Mutations in a minibinder against a Myxococcota globin

The target is a globin from Myxococcota.

Target sequence: MAPEAAEEKTPYELLGGDQGVRQLVADFYALMDTLPEAAPIRAMHKGDLSEMSDKLGTFLIGWMGGPQRYQERFGRVIIPLAHRPFSIGASERDQWLLCMDHALEKTSLDAPMKARLMDSFGRMAEMCRNKD

Starting binder sequence: DEEIELIARYLLFELDMLQEDIDRARKALARGGSKRRLRRRFERFQYQLYELMSIFNEVRRRMSRRSRRRLRRRFRRAFRKFARFRRRLARRR

Co-folded model of the target and the binder:
């Protein structure tokens, strides 16, 4: 048993900083592109996903405990307002979470941390739901 | 009107997340976690809490009485937890 100090690292640190968070987001959108179960939510995204990947990655860096890069580049975001133009029901919420769950499985995060992140993502996605 | 309800929803979500994160930091401190890391987390909590309060103050006049009351209760609880964490972090133990 290693006698290391009981030091809690942030998900940002555990993923490997900026690069790790951006890789997670890249994997997330690649899964949205390829998983048959996510075809409906993929269809809601027009064109190239690169701009959305950059914005989500920039946002998650701060949200996971890293620097506040989104606020620096884009200013304050109120997440459910930003999603108001989209029709998001339980199906779309669940498809988003499915893609994120699969993306997290590609990381080296341990099971308790993945479960904690999925709980947080679940509450975030439910906050954005605007239909049944 | 719908916009204000979405902002209230956001504030409640963020306060819940922040309170849970403060609780985790308190547990890490009790277990002998790095005070340098915990002081950085403290600064982040302070920034986040005051940012959320700023948003609330900008829109509270347009909120329903029910939403204002819910948020005031949640902010009071969050500030109380934050103050408790600050006091424990300041101890020389």
């Amino acid at each position: 048993m290693a006698p290391e100090a009981a030091e809690e690292k942030t998900p940002y640190e555990l993923l490997g900083g900026d690069q790790g968070v951006r890789q997670l987001v890249a994997d997330f959108y690649a899964l949205m592109d390829t998983l048959p179960e996510a075809a409906p939510i993929r269809a809601m995204h027009k064109g190239d996903l690169s701009e959305m990947s950059d914005k989500l990655g920039t946002f998650l860096i701060g949200w996971m405990g890293g620097p506040q890069r989104y606020q620096e580049r884009f200013g304050r975001v109120i997440i459910p307002l930003a999603h108001r133009p989209f029709s998001i029901g339980a199906s779309e919420r669940d498809q988003w979470l499915l893609c994120m769950d699969h993306a997290l499985e590609k990381t080296s995060l341990d099971a308790p941390m993945k479960a904690r992140l999925m709980d947080s993502f679940g509450r975030m996605a439910e906050m954005c739901r605007n239909k049944d | 009107d719908e916009e204000i309800e979405l902002i209230a929803r956001y504030l409640l979500f963020e306060l819940d997340m922040l309170q849970e994160d403060i609780d985790r930091a308190r547990k890490a401190l009790a277990r002998g976690g790095s005070k340098r890391r915990l002081r950085r987390r403290f600064e982040r909590f302070q920034y986040q809490l005051y940012e959320l309060m700023s948003i609330f103050n900008e829109v509270r006049r347009r909120m329903s009485r029910r939403s204002r009351r819910r948020l005031r209760r949640r902010f009071r609880r969050a500030f109380r937890k934050f103050a408790r964490f600050r006091r424990r972090l300041a101890r020389r133990r």

Every structure and effect on binding described here comes from computation, not from experiment.

1. The first candidate mutates binder leucine 6 to glutamate and methionine 17 to leucine, and is predicted to impair binding relative to the starting design. Leu6 lies against target Pro80, Leu81 and Arg84; glutamate forms a salt bridge with that arginine but gives up the proline. Residue 17 shifts from target Ser120 and Arg123 to Trp63, and binder Arg9 loses its hold on target Met127. Neither mutation is kept.

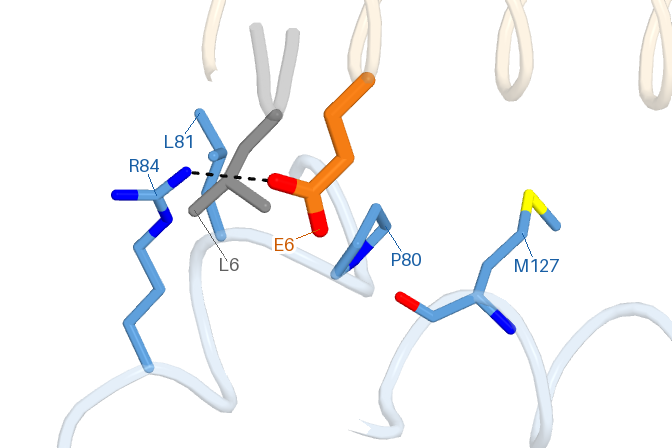
Leucine 6 to glutamate near target Pro80, Leu81, Arg84 and Met127, with the old side chain gray, the new one orange and target residues blue. Dashes in these pictures mark polar contacts in a single prediction; a bond that most other predictions lack is treated as absent in the text.

2. With binder glutamate 2 changed to aspartate and arginine 24 to methionine, predicted affinity decreases. The aspartate gains a salt bridge to target Arg84. The methionine removes a positive charge beside target Arg116 but hardly reaches that residue, so lost packing may outweigh the relief from repulsion. The starting design stays.

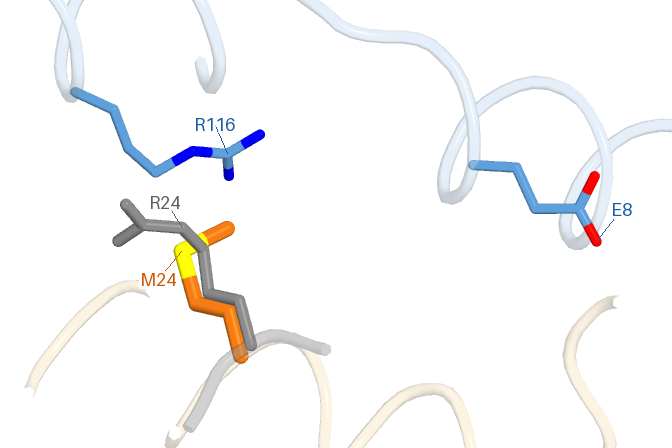
Arginine 24 to methionine, with target Glu8 and Arg116.

3. Mutating binder leucine 6 to isoleucine and arginine 24 to methionine is computed to be unfavorable, and both are dropped. Isoleucine keeps the same neighbors, and methionine here rests against target Glu8 and Arg116. The losses appear elsewhere: binder Arg9 leaves target Met127, and binder Tyr10 trades target Ile79 for Met124.

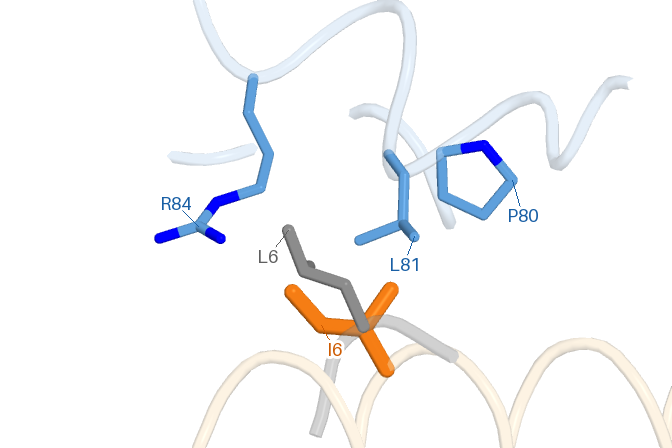
Leucine 6 to isoleucine beside target Pro80, Leu81 and Arg84.

4. For binder methionine 17 to serine with arginine 24 to aspartate, the predicted effect is negative, leaving the starting design in place. Neither short, polar replacement keeps a stable contact, whereas the originals reach target Ser120, Arg123 and Arg116. Aspartate could complement that last arginine in charge, but is probably too short.

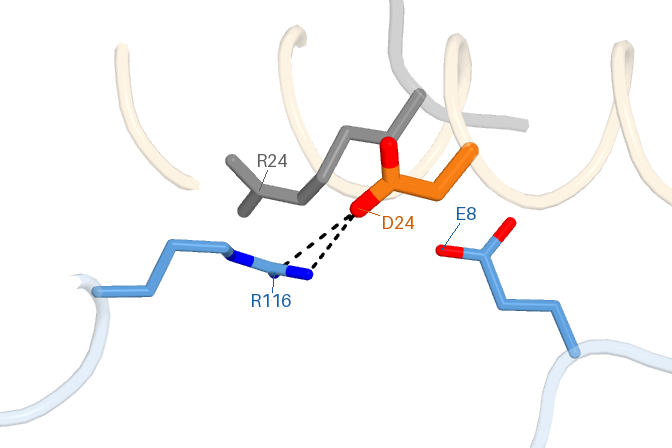
Arginine 24 to aspartate, with target Glu8 and Arg116.

5. Changing binder methionine 17 to leucine and arginine 44 to asparagine is predicted to improve binding. Leu17 keeps target Ser120 and exchanges Arg123 for Trp63, a natural partner for a hydrophobic side chain. Asn44 hydrogen-bonds to the target backbone at Gly65 and Gly66, where arginine uses Gly62 and Gly66; a compact amide plausibly suits this loop. Leu17 also appears in the unfavorable first candidate, so its own contribution is unclear. Both mutations carry forward in the best design so far.

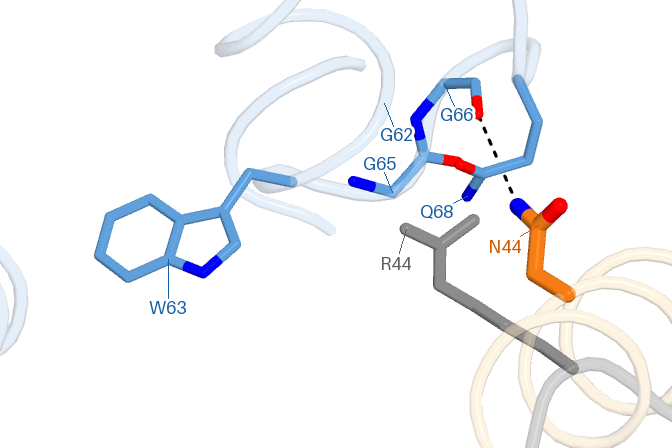
Arginine 44 to asparagine among target Gly62, Trp63, Gly65, Gly66 and Gln68.

6. Binder isoleucine 7 to methionine, paired with isoleucine 55 to asparagine, is predicted to be deleterious and is not adopted. Met7 adds a contact with target Leu81, while Asn55 keeps target Arg76 but loses Ile78. Removing nonpolar cover from that isoleucine may cost more than the methionine returns.

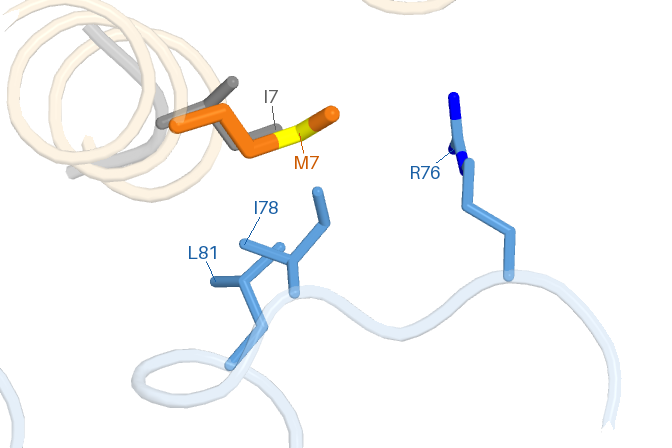
Isoleucine 7 to methionine near target Arg76, Ile78 and Leu81.

7. Mutating binder glutamate 3 to glutamine and arginine 31 to asparagine is predicted to be roughly neutral. Gln3 still touches target Leu81 but lacks the salt bridge to Arg84, which suggests that this bridge is dispensable. Neither side chain at position 31 engages the target consistently here. Candidate 5 remains the best design so far.

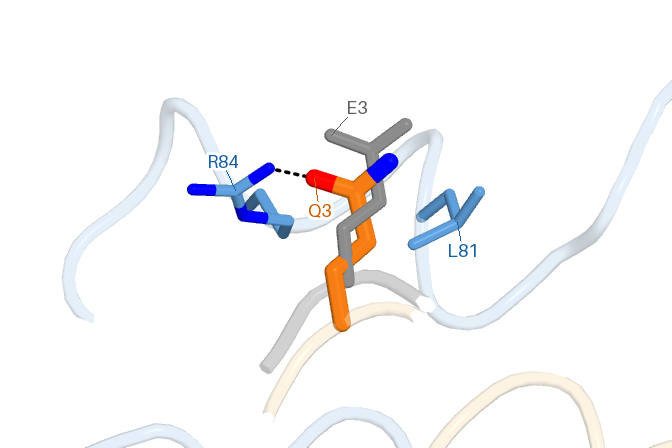
Glutamate 3 to glutamine beside target Leu81 and Arg84.

8. When binder tyrosine 10 becomes valine and phenylalanine 13 becomes tyrosine, predicted affinity decreases sharply. Val10 retains target Ile78 and Pro80 but no longer reaches Met124. Tyr13 gains a hydrogen bond to the backbone of target Ser120 and loses Trp63. Shrinking one ring position and making the other more polar probably disrupts a hydrophobic patch, though the effects cannot be separated. Both are discarded.

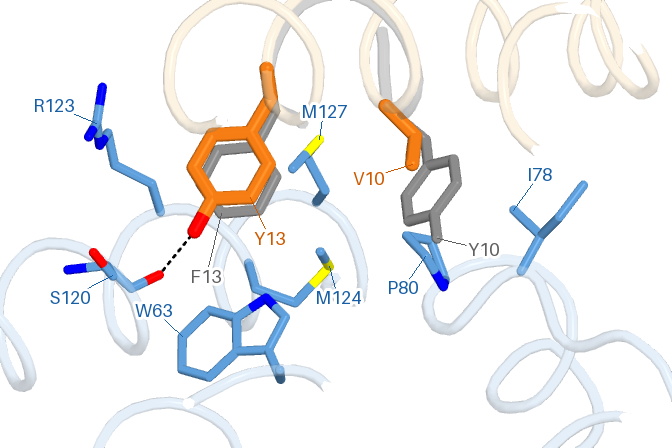
Tyrosine 10 to valine and phenylalanine 13 to tyrosine, with target Trp63, Ile78, Pro80, Ser120 and Met124.

9. Binder tyrosine 10 to histidine, together with lysine 27 to arginine, is computed to be favorable. His10 gives up target Met124 but lies along Ile78, Ile79 and Pro80, hydrogen-bonding to the Ile79 backbone. Arg27 forms a salt bridge with target Glu7, where lysine has no lasting partner. Binder Arg9 also regains target Met127. Either mutation could supply the gain, and both enter the best design so far.

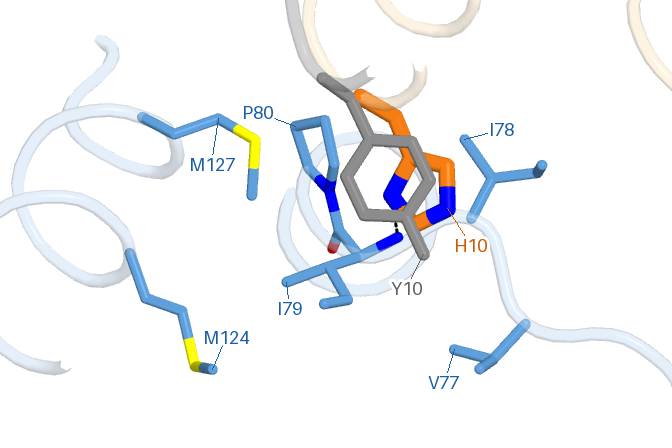
Tyrosine 10 to histidine near target Val77, Ile78, Ile79, Pro80, Met124 and Met127.

10. The predicted effect of binder arginine 9 to lysine and tyrosine 47 to phenylalanine is negative, so neither is retained. Lys9 loses the hydrogen bond to the backbone of target Met127 and only grazes that residue. Phe47 meets target Gln68 as tyrosine does, making position 9 the likelier cause.

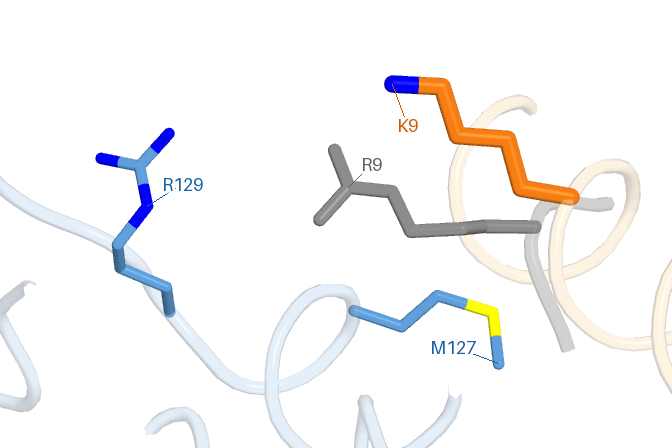
Arginine 9 to lysine, with target Met127 and Arg129.

11. Combining binder arginine 9 to lysine with phenylalanine 13 to leucine is predicted to impair binding. Lys9 touches target Met127 without the hydrogen bond, and the smaller Leu13 loses target Trp63. Binder His10 also loses its bond to target Ile79, hinting that these neighbors support one another. Candidate 9 stands.

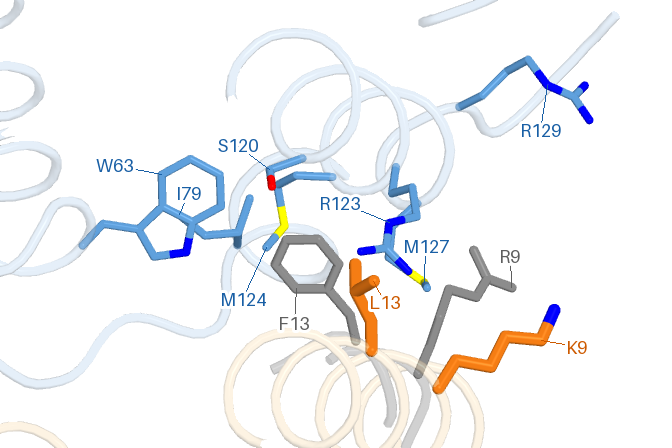
Arginine 9 to lysine and phenylalanine 13 to leucine, with target Trp63, Ile79, Arg123, Met124 and Met127.

12. Binder leucine 17 to proline plus alanine 28 to tyrosine is predicted to be strongly deleterious and is set aside. Pro17 abandons target Trp63 and Ser120, while Tyr28 contacts target Ala6 and Glu7 instead of Glu8. The salt bridge from binder Glu20 to target Arg123 also disappears. Proline likely distorts the binder's first helix, and the bulky tyrosine may add to the displacement.

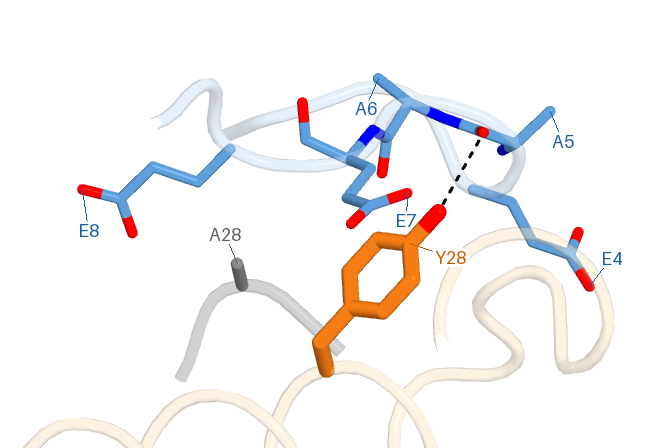
Alanine 28 to tyrosine beside target Glu4 through Glu8.

13. Predicted affinity decreases with binder leucine 6 to isoleucine and tyrosine 47 to phenylalanine, and neither is carried forward. Both positions keep their partners, so their own contacts do not explain the result. However, binder Arg9 and His10 lose their hydrogen bonds to the target backbone, perhaps because the beta-branched isoleucine shifts how the helix sits.

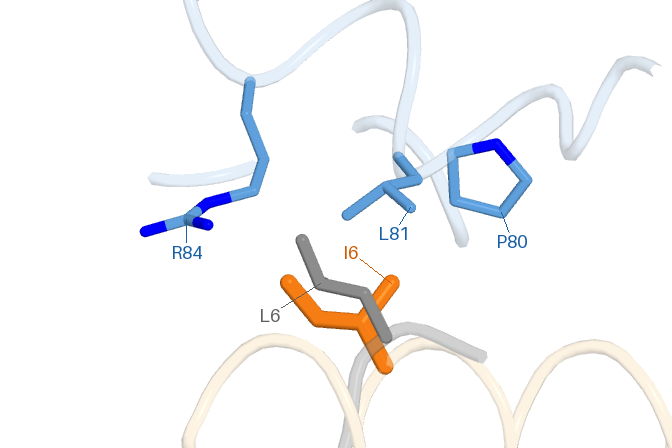
Leucine 6 to isoleucine, with target Pro80, Leu81 and Arg84.

14. Binder leucine 6 to isoleucine and arginine 24 to methionine, now applied to candidate 9, are computed to be highly unfavorable. Ile6 loses target Arg84, and Met24 swaps target Glu7 for Glu8. Binder Arg9 and His10 again lose their hydrogen bonds. The penalty exceeds that in candidate 3, possibly because there is now a His10 bond to lose. The pair is rejected.

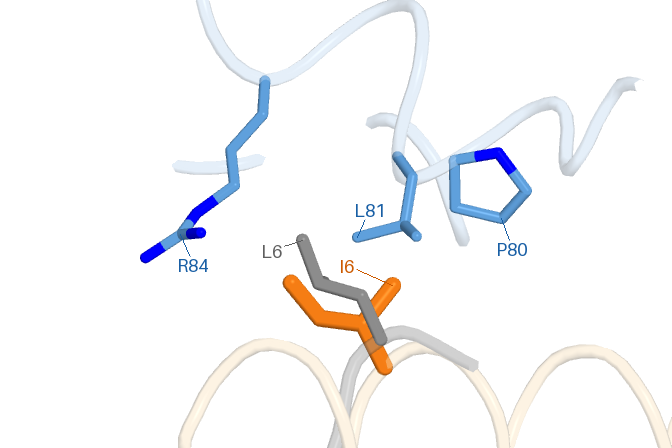
Leucine 6 to isoleucine near target Pro80, Leu81 and Arg84.

15. Changing binder arginine 9 to glutamine and arginine 37 to lysine is predicted to impair binding. Gln9 scarcely reaches target Met127. Arg37 forms salt bridges with target Glu8 and Glu13, whereas lysine merely rests against Glu7, suggesting that charge alone cannot replace arginine's reach and broad guanidinium group. The best design so far is unchanged.

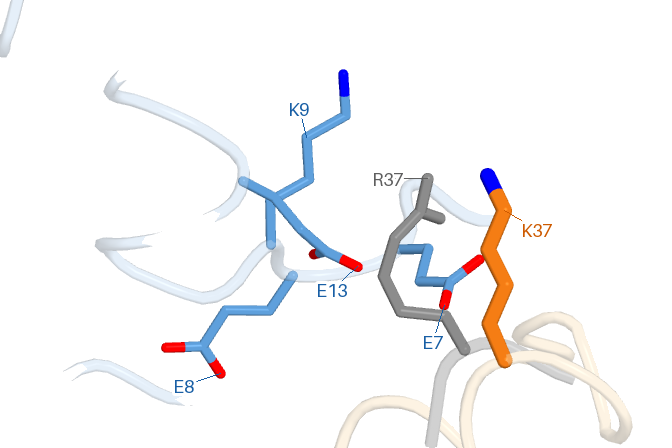
Arginine 37 to lysine among target Glu7, Glu8, Lys9 and Glu13.

16. For binder glutamate 2 to leucine with arginine 41 to valine, the predicted effect is negative, and both are left out. Leu2 touches target Arg84 but cannot form the salt bridge. Val41 loses arginine's hydrogen bonds to the backbone of target Glu7 and Glu8 and only brushes Thr10. The missing polar contacts plausibly explain the decline.

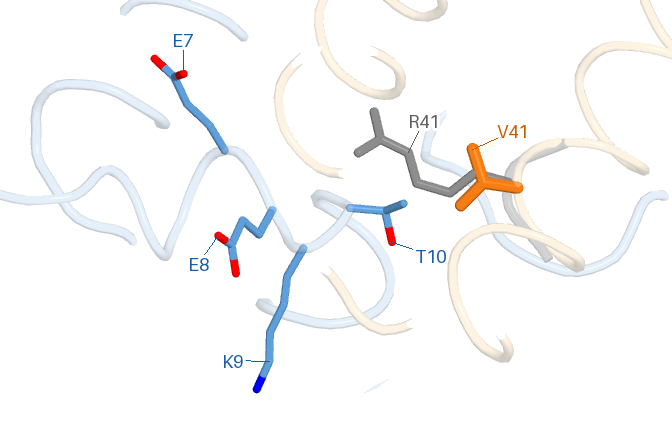
Arginine 41 to valine, with target Glu7, Glu8, Lys9 and Thr10.

The best design overall is candidate 9, which carries methionine 17 to leucine, arginine 44 to asparagine, tyrosine 10 to histidine and lysine 27 to arginine. It is predicted to bind better than the starting design, and its interface is modelled with confidence.

Final binder sequence: DEEIELIARHLLFELDLLQEDIDRARRALARGGSKRRLRRRFENFQYQLYELMSIFNEVRRRMSRRSRRRLRRRFRRAFRKFARFRRRLARRR

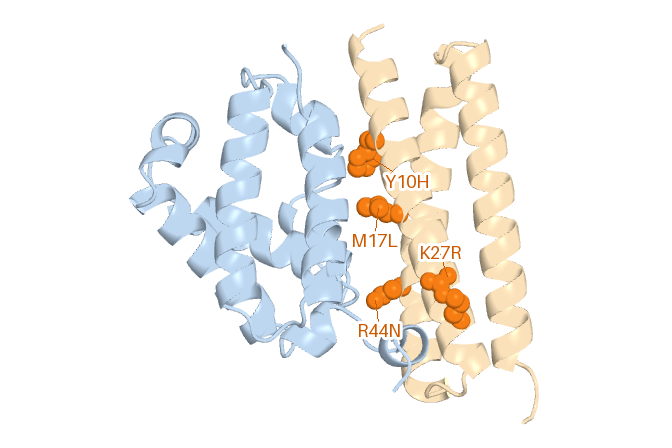
The final complex, with the target pale blue, the binder pale orange and side chains that differ from the start as orange spheres.

Because the mutations come in pairs, preferences at single positions remain inferences. The predictions favor a nonpolar center on the binder's first helix: Leu6 against target Pro80 and Leu81, aromatic Phe13 against target Trp63, Met124 and Met127, and Leu17 beside that tryptophan. They also favor side chains that hydrogen-bond to the target backbone, namely binder Arg9, His10, Arg41 and Asn44. Around these, binder Arg27, Arg31 and Arg37 pair with the target's N-terminal glutamates, while binder Glu2, Glu20, Glu51 and Glu58 meet target arginines.

The predictions argue against proline within the first helix, isoleucine at binder position 6, valine at 10, and replacing Phe13 or Ile55. They also discourage replacing binder arginines 9, 24, 37 and 41, even though Arg24 sits close to a like charge on the target.